# A minibinder against a Rummeliibacillus ubiquitin-like domain

The site on this ubiquitin-like domain-containing protein from Rummeliibacillus posed a mixed chemical problem. A strand offered backbone hydrogen bonds, a helix presented aliphatic side chains, and polar and basic residues lay around them. A binder had to cover the hydrophobic surface while compensating the polar groups it removed from water.

Target sequence: MNHKRVTIDFMQSGGGNYDIAISQKMTVKQLLQSLAASLHTSIDLNSVIKLPLKQKTMMPEDRFMDYSISNGELLVVYSEQDKKGES

Starting 79-residue minibinder: SLEKKVDKLFDEAMDYIIKNAPNLPVSLDPSKFSDDGSESFILYLEFEEYFDLFLETKDEKVFKEMKKIFKKIKKALSN

Predicted starting complex, target first:
């Protein structure tokens, strides 16, 4: 089982955070689709995920396995409206 | 390329799984994430293992096996 335990944080859009286990083989978009289905809520599937502990940003098509995610990683979700002047 | 075909297959399979059994790739309760012995969970784990094997070997025979496993997953989830 290659699932990793992470915290996903929706605070930028006014939501909460959740401790979850995820397959590292998913893309960002696939994770958000699965969460939308499991939480019975609408999530912006074009969101990006910032990894503050690694100072990286994942785009919707990026897979978690390519970013060396550790157990305890923080995933901060930014919707398209929340994207700021990242360089 | 063969890598592109495998990525496309994996995305197609994951999209199907998310639609029909979203708890396979994501658990909202990590303390309860365990193998329940169901056919679909066993097939899902096998599919992920073959994807890892493809990444290591880049073997077209592994890609063909992944296609067979996905067909079994679709059958198991469709009732």
């Amino acid at each position: 089982m290659n699932h990793k335990r992470v915290t996903i944080d929706f605070m930028q859009s006014g939501g909460g955070n959740y401790d979850i286990a995820i397959s590292q083989k998913m893309t960002v978009k696939q994770l958000l689709q699965s969460l939308a289905a499991s939480l019975h809520t609408s999530i912006d599937l074009n969101s990006v995920i910032k990894l503050p502990l690694k100072q990286k940003t994942m785009m919707p098509e990026d897979r978690f396995m390519d970013y060396s995610i550790s157990n305890g990683e923080l995933l901060v979700v930014y919707s398209e409206q929340d994207k700021k002047g990242e360089s | 390329s063969l890598e592109k075909k495998v990525d496309k297959l994996f995305d197609e399979a994951m999209d199907y799984i998310i639609k029909n059994a979203p708890n396979l790739p994501v658990s909202l309760d990590p303390s309860k994430f365990s193998d329940d012995g169901s056919e679909s969970f066993i097939l899902y784990l096998e599919f992920e293992e073959y994807f890892d094997l493809f990444l290591e070997t880049k073997d077209e025979k592994v890609f063909k096996e992944m296609k067979k496993i996905f067909k079994k997953i679709k059958k198991a989830l469709s009732n």

All structures and binding outcomes here were predicted by a model scoring the interface, and none was measured. Each mutant was made from the best design so far, the incumbent, and compared with it.

## S27→Y

S27→Y, in the binder's loop, left the score about level and was not retained. Serine and tyrosine made the same backbone hydrogen bond to target A21, an interaction that needs no particular side chain. Binder V26 gained packing against target L35 without evident benefit.

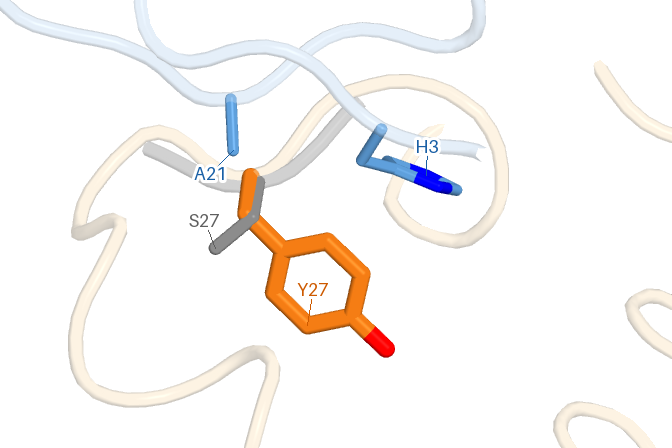
S27→Y near target H3 and A21, with the old side chain gray, the new one orange and target residues blue. Here and below, any dashes link polar atoms that lie close in one sampled model; the text follows the consensus of the predictions, so the two can differ.

## S31→W

S31→W, in helix 2, was neutral in silico, so the incumbent stayed. Serine had only grazed target R5, and the much larger indole found no lasting partner.

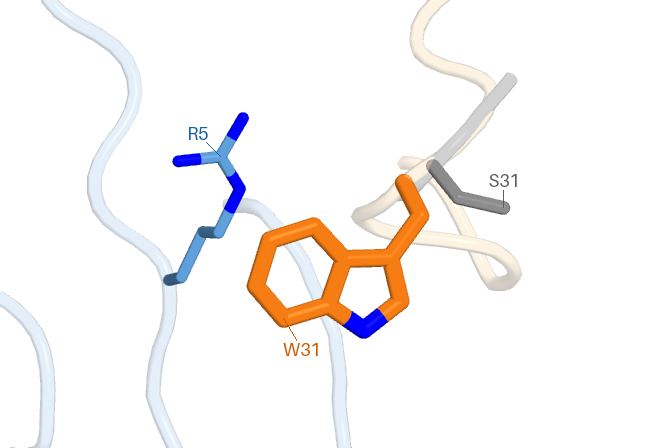
S31→W beside target R5.

## E48→Y

In helix 3, E48→Y was far inferior by the score. Glutamate had hydrogen-bonded to target S23 and lain against target K25, whereas the mutant could not be placed reliably. A bulky, neutral ring probably suited this polar, basic patch poorly.

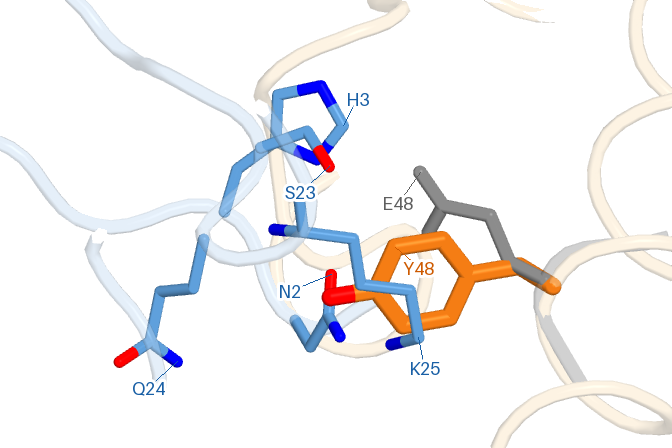
E48→Y overlaid on the incumbent's pose, with target N2, H3, S23, Q24 and K25.

## P22→I

The loop substitution P22→I was expected to hurt binding. Isoleucine kept proline's contact with target A37 and reached target S38, but the backbone hydrogen bond to target S34 disappeared. Proline's constrained ring may have shaped the loop for that bond.

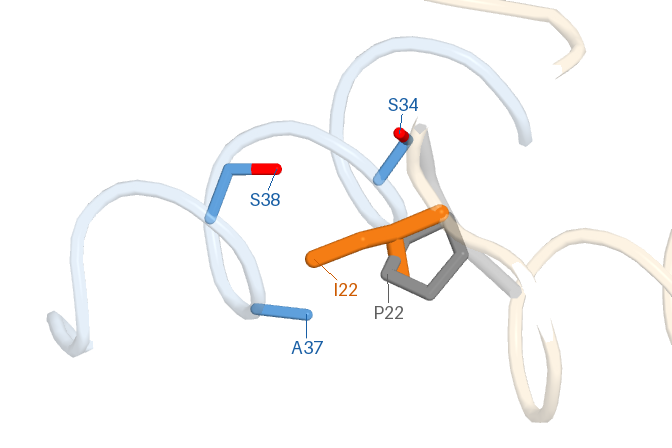
P22→I with target S34, A37 and S38.

## F10→M

F10→M, in helix 1, outperformed the starting design in silico and became the incumbent. Both side chains rested on target K25. Binder M14 now reached that lysine too, and binder D15 hydrogen-bonded to target Q30, although binder P25 lost its backbone bond to target H3. Flexible methionine may have let the helix settle more favorably than the rigid ring did.

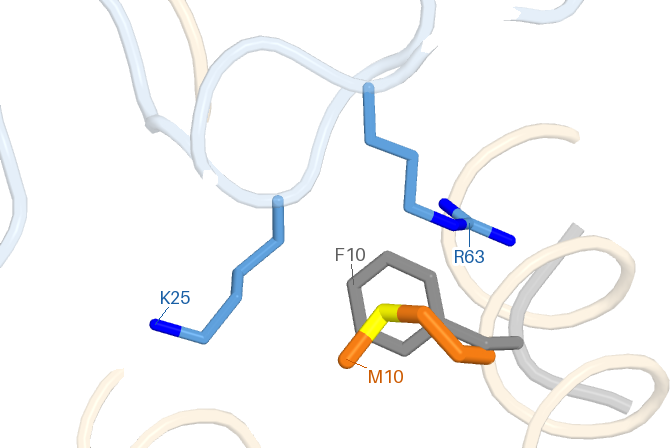
F10→M alongside target K25 and R63.

## Y44→L

Y44→L, in helix 3, was superior by the score and was carried forward with M10. Tyrosine had packed against target H3 and hydrogen-bonded to target S23, while leucine merely brushed H3. Binder L24 also lost its backbone bond to H3. However, binder V26, F33 and F41 gained packing against target L35, A21 and H3, respectively, suggesting that the smaller residue let surrounding groups fit better.

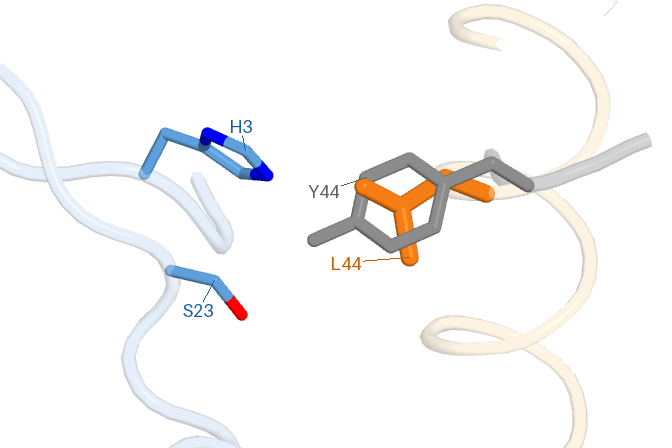
Y44→L near target H3 and S23.

## E48→N

E48→N underperformed severely in silico. In this incumbent, glutamate hydrogen-bonded to target H3 and S23 and lay against target N2 and K25. Asparagine gave no dependable binding mode, plausibly because it lacked both the charge and the reach.

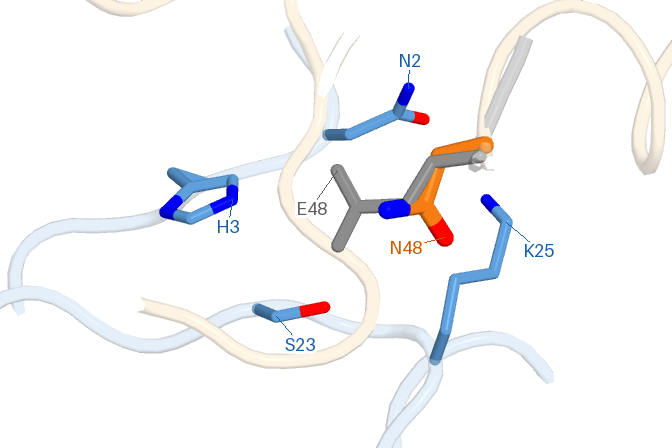
E48→N superposed on the incumbent's pose, with target N2, H3, S23 and K25.

## E49→M

At the adjacent helix 3 position, E49→M was expected to hurt greatly. Glutamate had made only marginal contact with target N2, yet the mutant's placement became uncertain. That slight contact did not explain so large a loss.

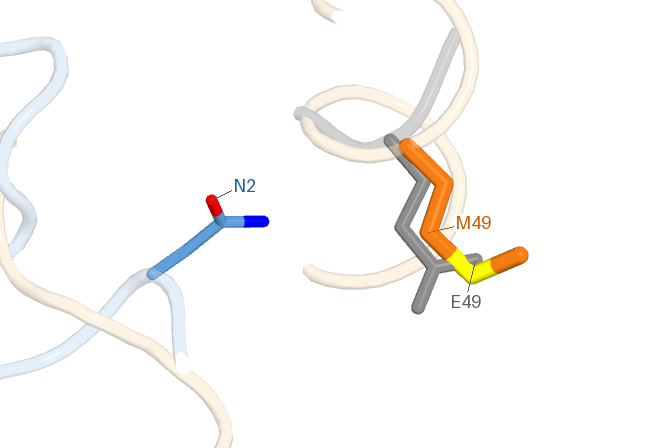
E49→M laid onto the incumbent's pose beside target N2.

## E49→S

E49→S was also far inferior by the score, with no convincing arrangement on the target. Since a small polar residue and a long hydrophobic one both fared poorly near target N2, the missing negative charge was a plausible common cause.

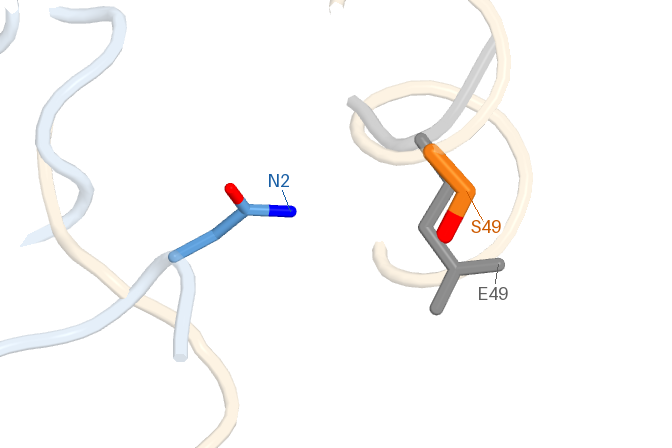
E49→S and target N2, shown in the incumbent's pose.

## E48→Q

E48→Q underperformed by a wide margin in silico. Glutamine preserves glutamate's length and can hydrogen-bond, yet no reliable complex emerged. This pointed to the carboxylate itself, which could accept bonds from target H3 and S23 while complementing the charge of target K25.

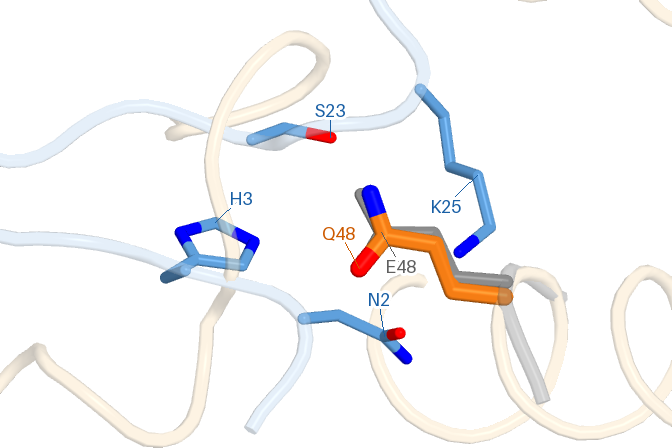
E48→Q overlaid on the incumbent's pose among target N2, H3, S23 and K25.

## F33→Y + F41→Q + D52→K

Together, F33→Y + F41→Q + D52→K were expected to hurt substantially. In helix 2, residue 33 exchanged its contacts with target H3 and A21 for target M1. In helix 3, Q41 scarcely reached H3, where phenylalanine had packed, and K52 forfeited aspartate's salt bridge to target K25.

Binder E48 also lost its bond to target H3, and new contacts from binder D11 to target Q30 and binder P30 to target A21 did not compensate. Reversing a charge beside a lysine was a likely liability, but its effect was not isolated.

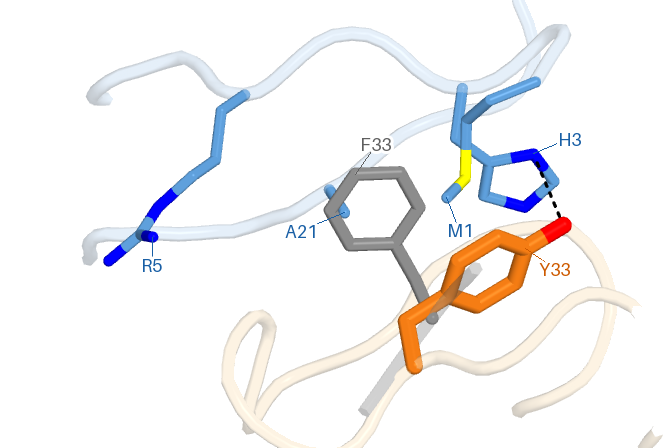
F33→Y with target M1, H3, R5 and A21.

## M10→Y + P22→H + P25→L

The mutant M10→Y + P22→H + P25→L was much inferior by the score and could not be positioned with confidence. Binder M10 had packed against target K25 and R63, while the backbones of binder P22 and P25 had bonded to target S34 and S23. Removing both prolines may have loosened the loop, although the aromatic ring at position 10 could also have contributed.

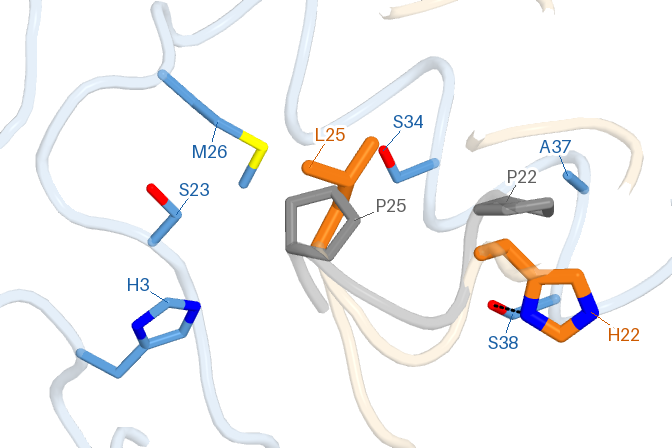
P25→L and P22→H with target H3, S23, M26, S34, A37 and S38.

## D35→Q + F41→M + E65→K

D35→Q + F41→M + E65→K made no appreciable difference to the score and was not kept. Binder positions 35 and 65, in helices 2 and 4, had no persistent target contact before or after. Position 41 lost its packing against target H3, and binder E48 its bond to that histidine. A new backbone bond from binder L24 to H3 and packing of binder P22 against target S34 may have offset this.

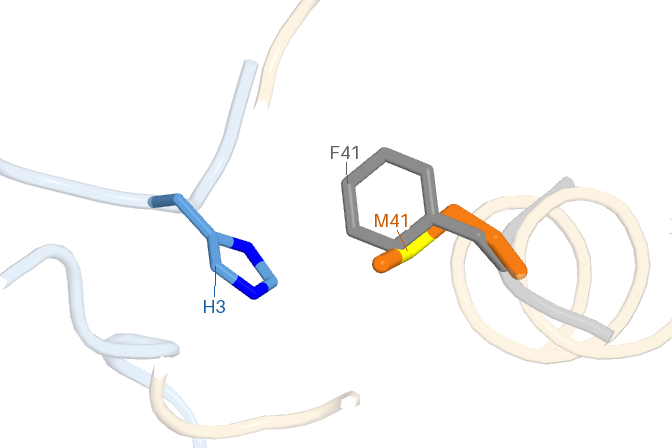
F41→M beside target H3.

## F33→Y + E48→D + F51→L

In silico, F33→Y + E48→D + F51→L underperformed heavily and yielded no trustworthy complex. Aspartate kept the charge at 48 but perhaps fell short of target H3 and S23. Leucine removed a helix 3 ring that had covered target K25 and M65, and tyrosine added a hydroxyl to the ring at 33, so responsibility could not be assigned.

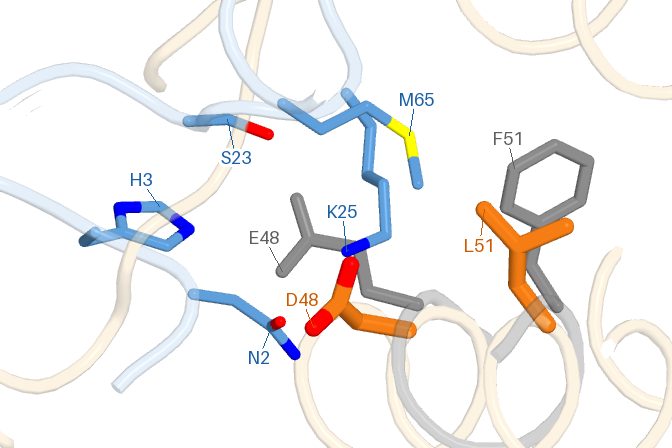
E48→D and F51→L on the incumbent's pose, with target N2, H3, S23, K25 and M65.

## P30→F

P30→F, in helix 2, was expected to hurt binding severely. Proline had nestled against target R5, D19 and I20, and with phenylalanine the model found no secure placement. The larger ring may have crowded these strands, or the binder may have needed proline's backbone constraint.

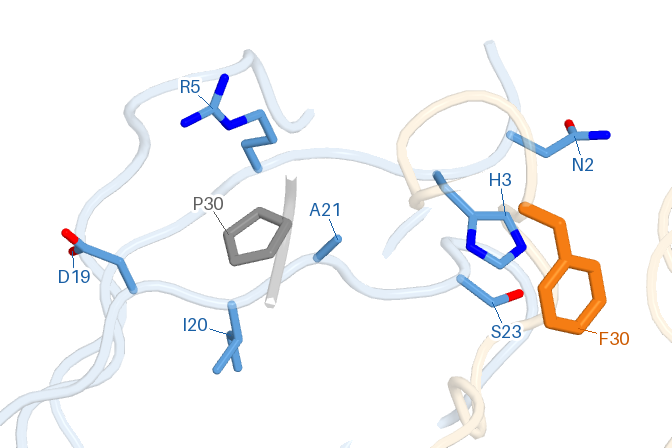
P30→F superposed on the incumbent's pose, with target residues including R5, D19, I20 and A21.

## I18→L

I18→L, in helix 1, was inferior by the score. Isoleucine had contacted target Q30, Q33 and S34, whereas leucine met target M26 and Q30. In the loop, binder V26 lost packing against target I22 and L35, and binder L28 against target L39. Moving a side-chain branch apparently disturbed the neighboring fit.

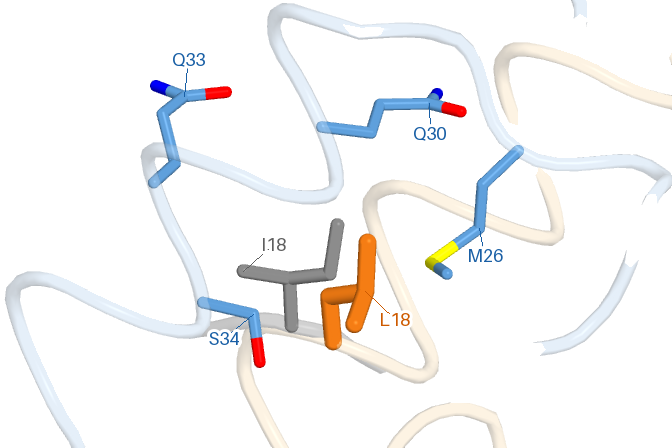
I18→L with target M26, Q30, Q33 and S34.

## V26→A + F33→Y + E49→D

V26→A + F33→Y + E49→D outperformed the incumbent in silico and replaced it. Valine in the loop had packed against target I22, M26, L31, S34 and L35, which alanine only skimmed. Binder Y33 kept contact with target A21 but not H3, and binder D49 turned a glancing contact with target N2 into a hydrogen bond while staying acidic. That bond may have helped offset the lighter packing, but no substitution could be credited alone.

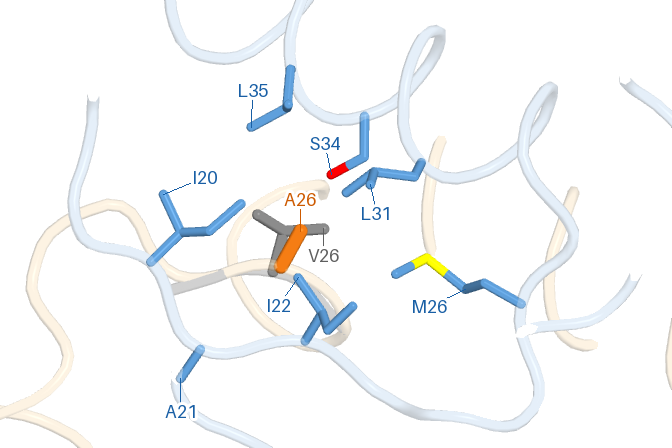
V26→A among target I20, A21, I22, M26, L31, S34 and L35.

## What this target wants from a binder

The best design carried F10→M + V26→A + F33→Y + Y44→L + E49→D. It was far superior to the start by the score, with a confidently predicted interface.

Final sequence: SLEKKVDKLMDEAMDYIIKNAPNLPASLDPSKYSDDGSESFILLLEFEDYFDLFLETKDEKVFKEMKKIFKKIKKALSN

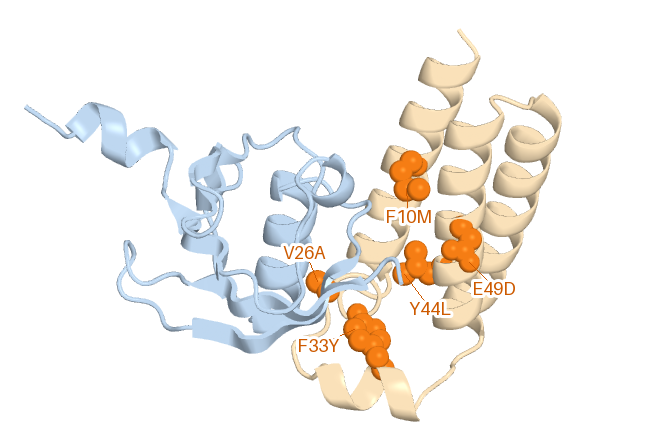
The final complex, with the target pale blue, the binder pale orange and side chains that differ from the start as orange spheres.

The predictions favored acidic side chains facing the target's polar and basic groups. The clearest case was binder E48, bonded to target H3 and S23, followed by an acid at binder 49 near target N2. Salt bridges joined binder D52 to target K25 and binder D7 and D11 to target R63, though none was tested alone.

For packing, they favored flexible methionine at binder 10, β-branched isoleucine at 18, compact proline at 30 and leucine over tyrosine at 44, with M14 and F51 also lying against target K25. The binder's loop was held by backbone bonds from P22, P25 and S27 to target S34, S23 and A21.

The changes to avoid, by these predictions, were neutralizing binder 48 or 49 and replacing the prolines at 22 or 30 with bulkier residues. Large aromatics at 27 or 31 brought no expected gain.